# Substitutions in a minibinder against an MmcQ/YjbR family protein

The starting design, a 93-residue minibinder, was modelled with its strands and adjoining loops against a largely loop-built surface of the target, an MmcQ/YjbR family DNA-binding protein from Bacilli.

Target sequence: MITRDELIESITEIFNSQPEYPFKKFPTYAVFRHKRNKKWFAIITDVAKEKIGLSGKEKIDIIGIKLNSDLIALLLTKEGYFPAYHMNKEHWVSISLEAVTKKELLQWVEESYLLTK

Starting design: MTEFLEKLVEELKKNSKYEVEKDEEYPELYLVDFPEKDKEKAEKLVKETYKKEFGENLSFSELLEELEKEGYMYMMDDDDYVMLYIFPDDDNQ

Predicted structure:
Amino acid sequence: MITRDELIESITEIFNSQPEYPFKKFPTYAVFRHKRNKKWFAIITDVAKEKIGLSGKEKIDIIGIKLNSDLIALLLTKEGYFPAYHMNKEHWVSISLEAVTKKELLQWVEESYLLTK
Amino acid sequence: MTEFLEKLVEELKKNSKYEVEKDEEYPELYLVDFPEKDKEKAEKLVKETYKKEFGENLSFSELLEELEKEGYMYMMDDDDYVMLYIFPDDDNQ
Repeated sequence: MITRDELIESITEIFNSQPEYPFKKFPTYAVFRHKRNKKWFAIITDVAKEKIGLSGKEKIDIIGIKLNSDLIALLLTKEGYFPAYHMNKEHWVSISLEAVTKKELLQWVEESYLLTK
Repeated sequence: MTEFLEKLVEELKKNSKYEVEKDEEYPELYLVDFPEKDKEKAEKLVKETYKKEFGENLSFSELLEELEKEGYMYMMDDDDYVMLYIFPDDDNQ
């Protein structure tokens, strides 16, 4: 299990991408984009469990990443993977930070990074 | 500002290529999702709606910069799709 801050730090170091906070109304939404082409490859948000189909009203941290749609369809059958929150649902998927290991999270971030390069 | 943004959302809803969703958690947020190929049409609609409401003919980049600064609109653009985030809430009233 990785915390939001640990994940932000890891993405920053591994992909040489500083988090950006573009949403005035959502100041904690952290966006990661490529320096060269400015494309987003990850977004870290928080959401009430009920908004992503889970029981409960508590907020959890999630990360949105871009993947091929066939892979997203497969991942949506797995625990900890959800239809994209606040992103295009055909090309993005949301992943729970508490339900997926650090290694697995960073592997998916790398896939998104390579896809958007 | 609220009136302009709500009219813009209504205009976007008239065209099925623009997927307009009101957020369940933040009822003042509209998410507008559409293919990249329709970006120019959406930009024109934003400019035209603004001109009708305020009588001012700004370029889209000038208008977006101002709307983003005030927290009313954000645009995410990738190769496949565009997402517009629209907050009609008028914090200035």

Binder Y74, M76, M83, Y85 and F87 covered a patch including target F23, F26, W40, H86 and M87. Binder E25, D78, D79 and D80 formed salt bridges with target lysines. All structures and effects on binding described here were computed, not measured. Each candidate was made from and compared with the reference, the best design up to that point.

## 1. Positions 25 and 74

E to K at position 25 with Y to M at position 74 made predicted binding much weaker. The loop charge reversal traded a salt bridge with target K59 for one with target E50. Methionine, lacking a hydroxyl, still packed on target F23 but lost the hydrogen bond to the target K24 backbone.

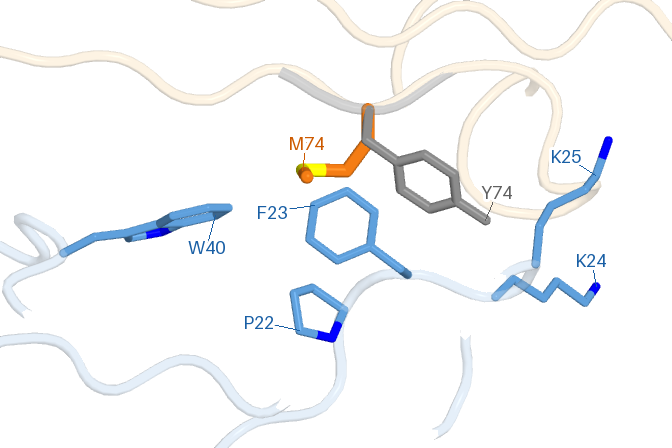
Y to M at position 74 near target F23, K24 and W40, with the old side chain gray, the new orange and target residues blue. The close-ups each come from a single predicted structure, whose polar contacts are dashed; the text follows the consensus of the predictions, so the two can differ.

## 2. Positions 24, 70, 71 and 79

E to M at position 24, E to P at 70, G to D at 71 and D to V at 79 scored far below the reference. Binder D71 gained a hydrogen bond to the target K24 backbone, but binder Y74 lost its own. Valine gave up the salt bridge with target K39 and only grazed the surface.

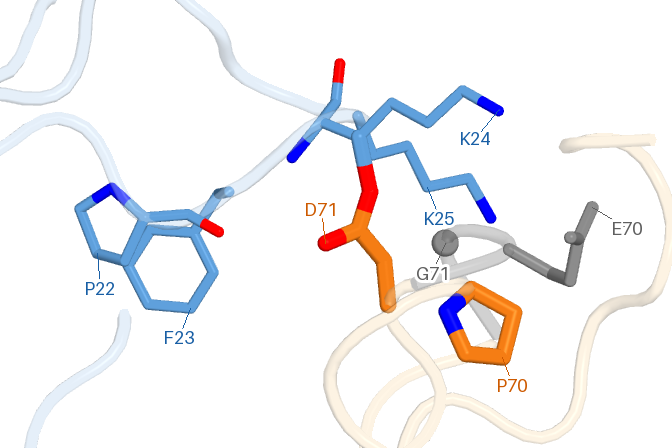
G to D at position 71 and E to P at 70, near target K24 and K25.

## 3. Positions 71, 76, 79 and 85

The calculation strongly disfavored G to D at position 71, M to I at 76, D to E at 79 and Y to T at 85. No reliable pose emerged. Threonine was probably too short to replace the strand tyrosine against target F23 and H86, although its effect was not isolated.

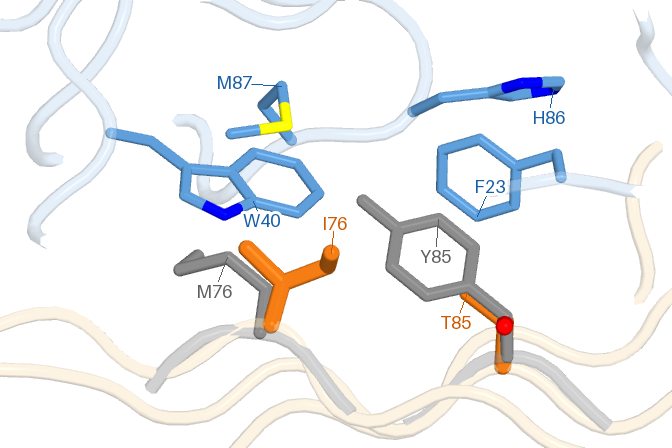
M to I at position 76 and Y to T at 85, overlaid on the reference pose near target F23, W40, H86 and M87.

## 4. Positions 24, 26, 78 and 85

E to Q at position 24, Y to F at 26, D to S at 78 and Y to F at 85 were together predicted to be very harmful, leaving the pose uncertain. The substitutions removed groups that had bonded to target K59, K66 and the H86 backbone, suggesting that keeping the rings alone was insufficient.

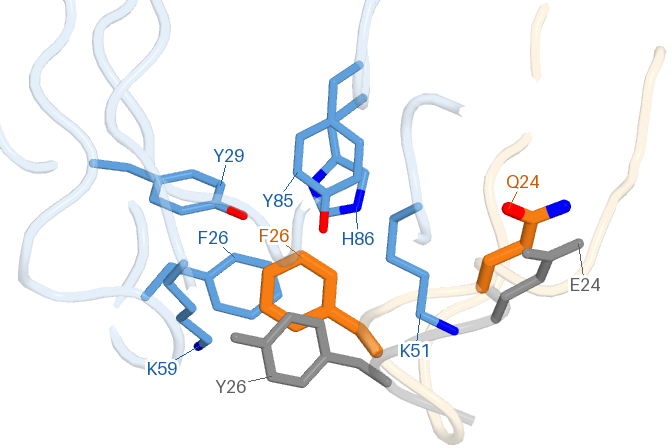
Y to F at position 26 and E to Q at 24, overlaid on the reference pose near target F26, K51 and K59.

## 5. Positions 23, 25, 79 and 85

With D to I at position 23, E to P at 25, D to Y at 79 and Y to R at 85, predicted binding fell sharply. The binder could not be placed with confidence. Three acids that had engaged target H86, K59 and K39 were gone, and a charge replaced a ring facing the hydrophobic patch.

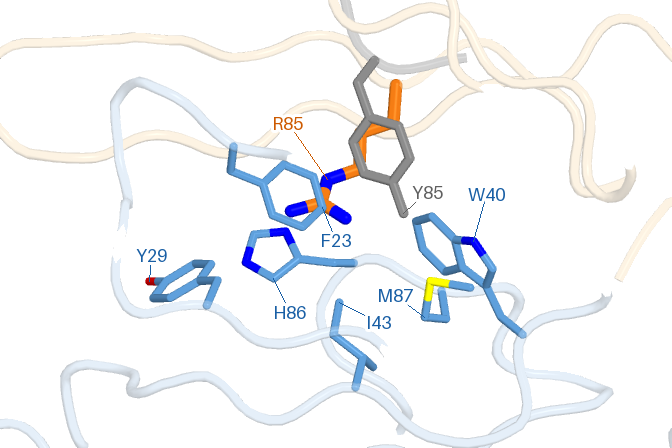
Y to R at position 85, near target F23, W40, H86 and M87.

## 6. Positions 25 and 87

E to K at position 25 with F to I at 87 was strongly disfavored. Isoleucine preserved packing on target K25 and F26, whereas the new lysine found no stable partner. Facing target K51 and K59, a positive charge was plausibly a poor fit.

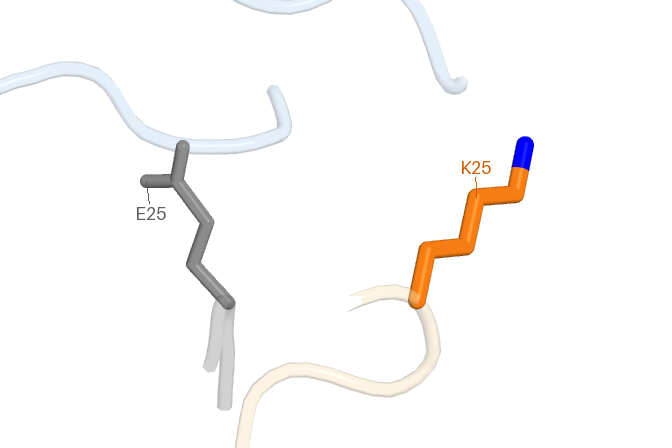
E to K at position 25, with the earlier binder overlaid on the new pose and no target residue near enough to draw.

## 7. Positions 79 and 81

D to E at position 79 and Y to K at 81 scored below the reference. The longer acid switched from target K39 to K66, which binder D80 released. Lysine scarcely reached target N88, E90 and H91, where the tyrosine ring had packed.

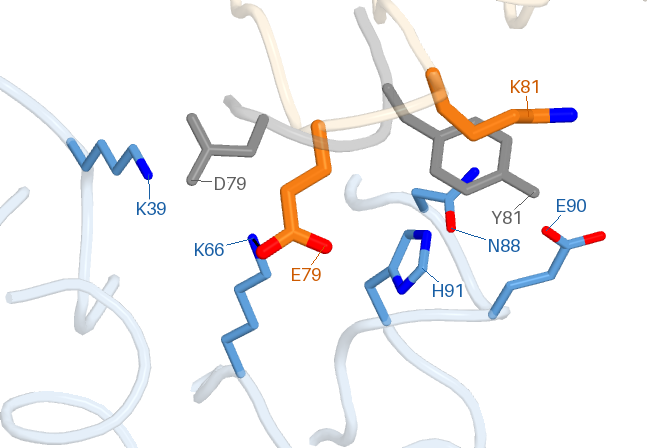
Y to K at position 81 and D to E at 79, near target K39, K66, N88 and H91.

## 8. Positions 78 and 79

D to E at both positions 78 and 79 weakened predicted binding. The salt bridges with target K66 and K39 survived, but binder D80 lost its contacts with target K66 and H91. Side-chain length, as well as charge, appeared to matter in this loop.

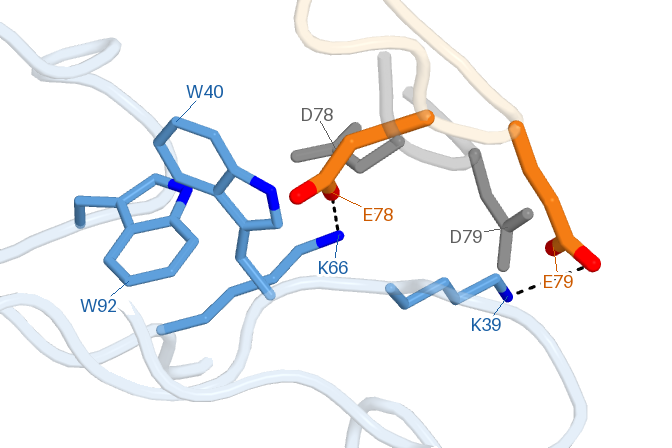
D to E at positions 78 and 79, near target K39 and K66.

## 9. Positions 24 and 85

E to I at position 24 with Y to H at 85 scored far lower and gave no dependable pose. Since binder E24 had only brushed target K51, the smaller, more polar ring against target F23 was the likelier cause.

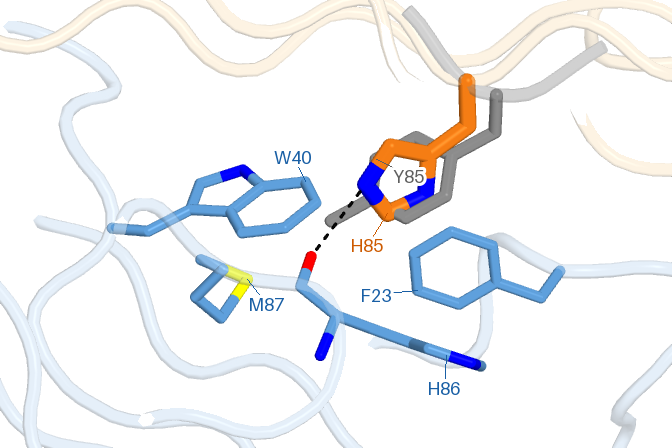
Y to H at position 85, near target F23, W40, H86 and M87.

## 10. Positions 33 and 85

D to N at position 33 with Y to W at 85 was favored by the calculation and became the reference. Asparagine kept the hydrogen bond to target N88. Tryptophan retained target F23 packing and the bond to the H86 backbone while reaching W40 and M87, suggesting that its larger ring filled the patch better. Binder E25 moved its salt bridge from target K59 to K51.

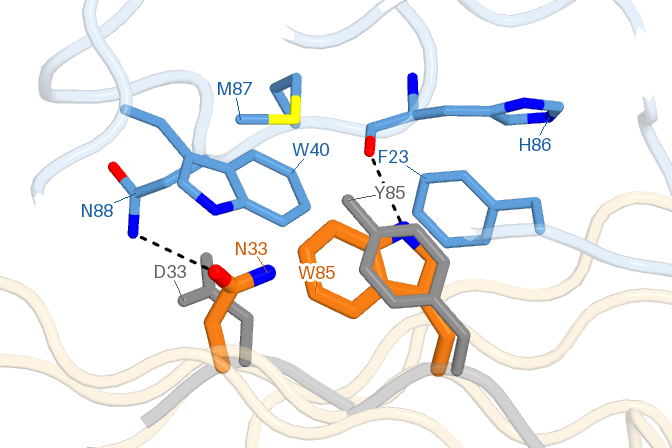
Y to W at position 85 and D to N at 33, near target F23, W40, M87 and N88.

## 11. Positions 27 and 31

P to Q at position 27 with L to Y at 31 was predicted to be harmful. Both positions kept their packing, and tyrosine added hydrogen bonds to the backbone of target M87 and N88. However, binder D23 and E25 lost their salt bridges with target K51, perhaps because removing proline loosened their loop.

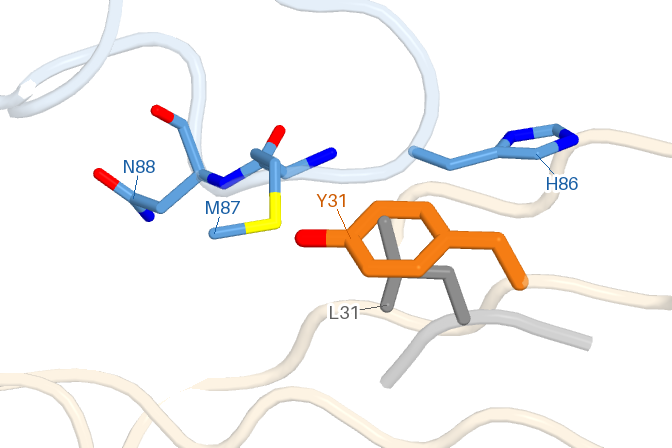
L to Y at position 31, near target H86, M87 and N88.

## 12. Positions 21, 23, 74 and 78

Predicted binding was much weaker with E to F at position 21, D to E at 23, Y to E at 74 and D to N at 78. Salt bridges with target K89, K51 and K66 disappeared. Glutamate at 74 still lay against target P22 and F23 but lacked the tyrosine's hydrogen bonds to the target backbone.

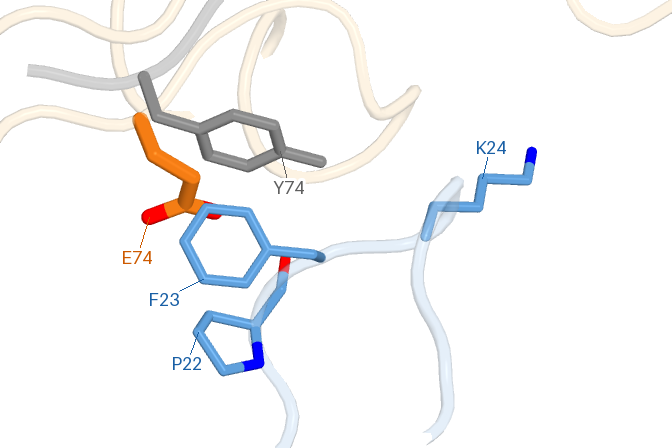
Y to E at position 74, near target P22, F23 and K24.

## 13. Positions 25, 29, 31 and 69

E to L at position 25, L to F at 29, L to N at 31 and K to S at 69 scored well below the reference. Leucine could not maintain the salt bridge with target K51, and polar asparagine gave up the packing of strand position 31 on target H86 and M87.

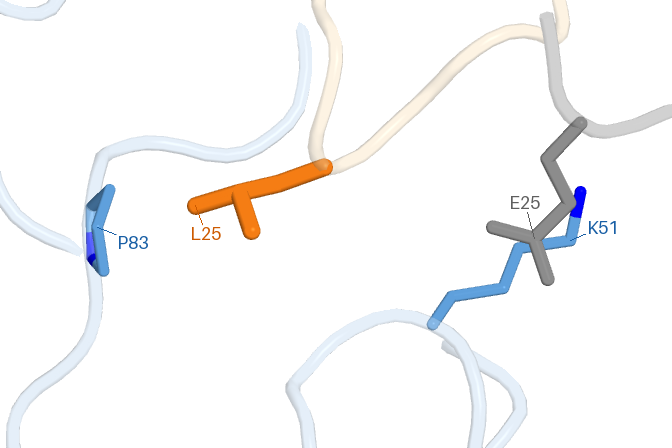
E to L at position 25 near target K51 and P83, with the earlier binder overlaid on the new pose.

## 14. Positions 21, 31, 69 and 74

E to Y at position 21, L to H at 31, K to E at 69 and Y to I at 74 were heavily disfavored. Without a trustworthy pose, the cause remained unresolved, though isoleucine could not have supplied the tyrosine's hydrogen bonds to target P22 and K24.

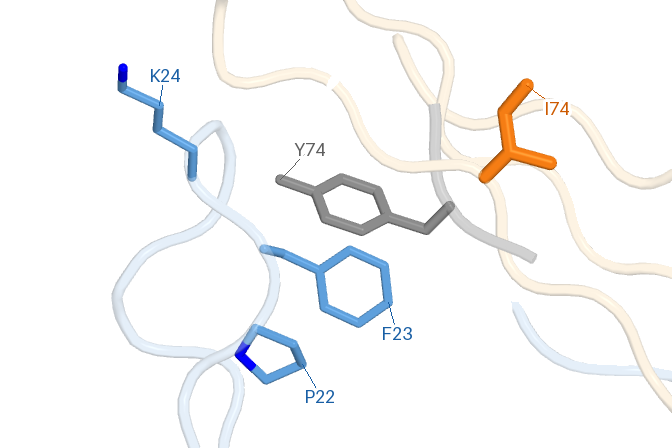
Y to I at position 74, overlaid on the reference pose near target P22, F23 and K24.

## 15. Positions 25 and 76

E to D at position 25 with M to Q at 76 strengthened predicted binding, and both were carried forward. Aspartate kept the salt bridge with target K51, and glutamine still packed on target W40, so direct contacts did not explain the gain. Elsewhere, binder Y26 and L29 regained target F26, and binder D80 regained target K66.

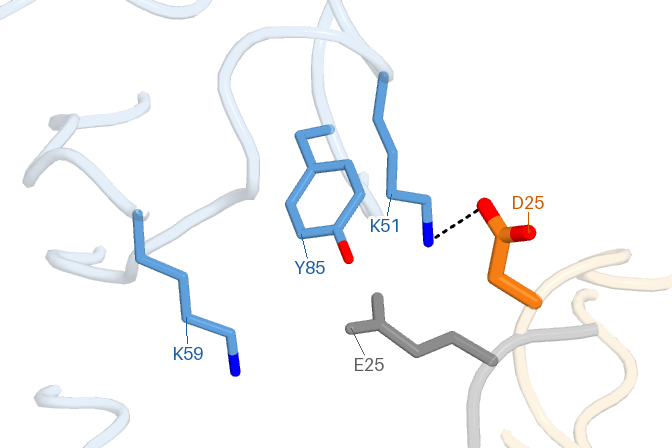
E to D at position 25, near target K51, K59 and Y85.

## 16. Positions 70 and 72

E to S at position 70 with Y to N at 72 was predicted to be harmless but no improvement, and the reference stood. Both lay outside the main interface: position 70 only skimmed target K24, and position 72 made no lasting contact.

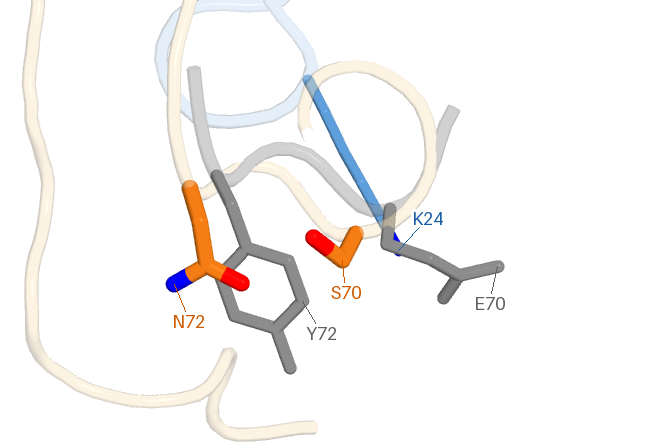
E to S at position 70 and Y to N at 72, near target K24.

## 17. Positions 35, 53, 79 and 88

P to G at position 35, E to T at 53, D to Y at 79 and P to V at 88 scored above the reference and were retained. Tyrosine exchanged the target K39 salt bridge for packing on target K39, T116 and K117, plus hydrogen bonds to target N37 and the K117 backbone. It was the likeliest contributor, as the other three made no persistent target contact, but was not tested alone.

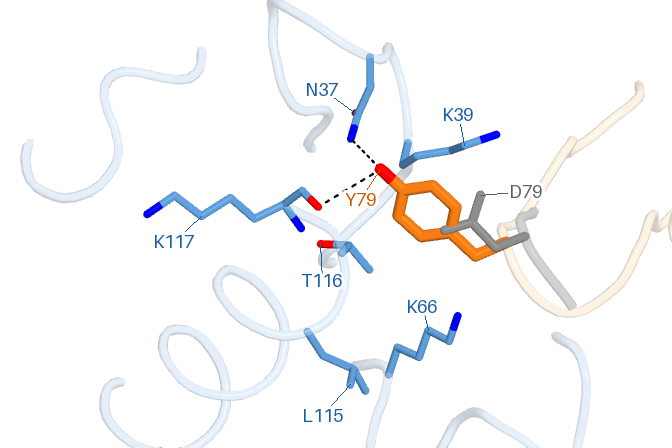
D to Y at position 79, near target N37, K39, T116 and K117.

## Final design and target preferences

Candidate 17, which also carried the substitutions of candidates 10 and 15, was best overall. Its predicted binding was much stronger than that of the start, with a confidently modelled interface.

Final sequence: MTEFLEKLVEELKKNSKYEVEKDEDYPELYLVNFGEKDKEKAEKLVKETYKKTFGENLSFSELLEELEKEGYMYMQDDYDYVMLWIFVDDDNQ

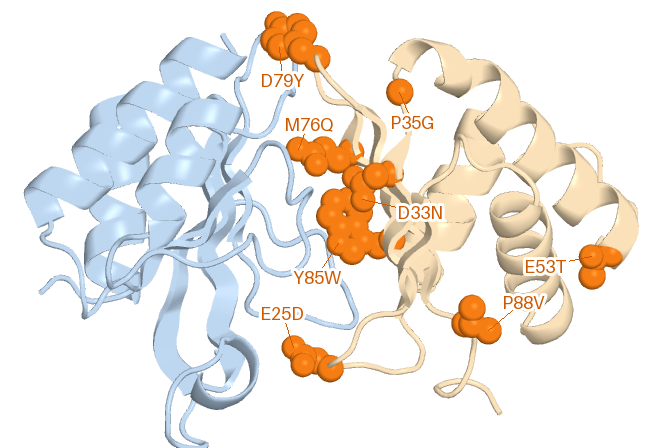
The final complex, with the target pale blue, the binder pale orange and side chains differing from the start as orange spheres.

The predictions favored large aromatics that both packed and hydrogen bonded: binder W85 against target F23, W40 and M87, binder Y74 beside target P22 to K24, binder Y81 near target H91, and binder Y79 at the target's C-terminus. Binder Y26, L29, L31 and F87 supplied packing around target F26 and H86. Short acids suited binder positions 25, 78 and 80, facing target K51 and K66, while binder D23 and N33 hydrogen bonded to target H86 and N88.

Every candidate combined substitutions, so individual preferences remained inferences. The calculations argued against removing the acid at binder position 25, lengthening the acids at 78 and 79, replacing tyrosine at 74 or 81 with a nonaromatic residue, and placing threonine, phenylalanine, arginine or histidine at 85.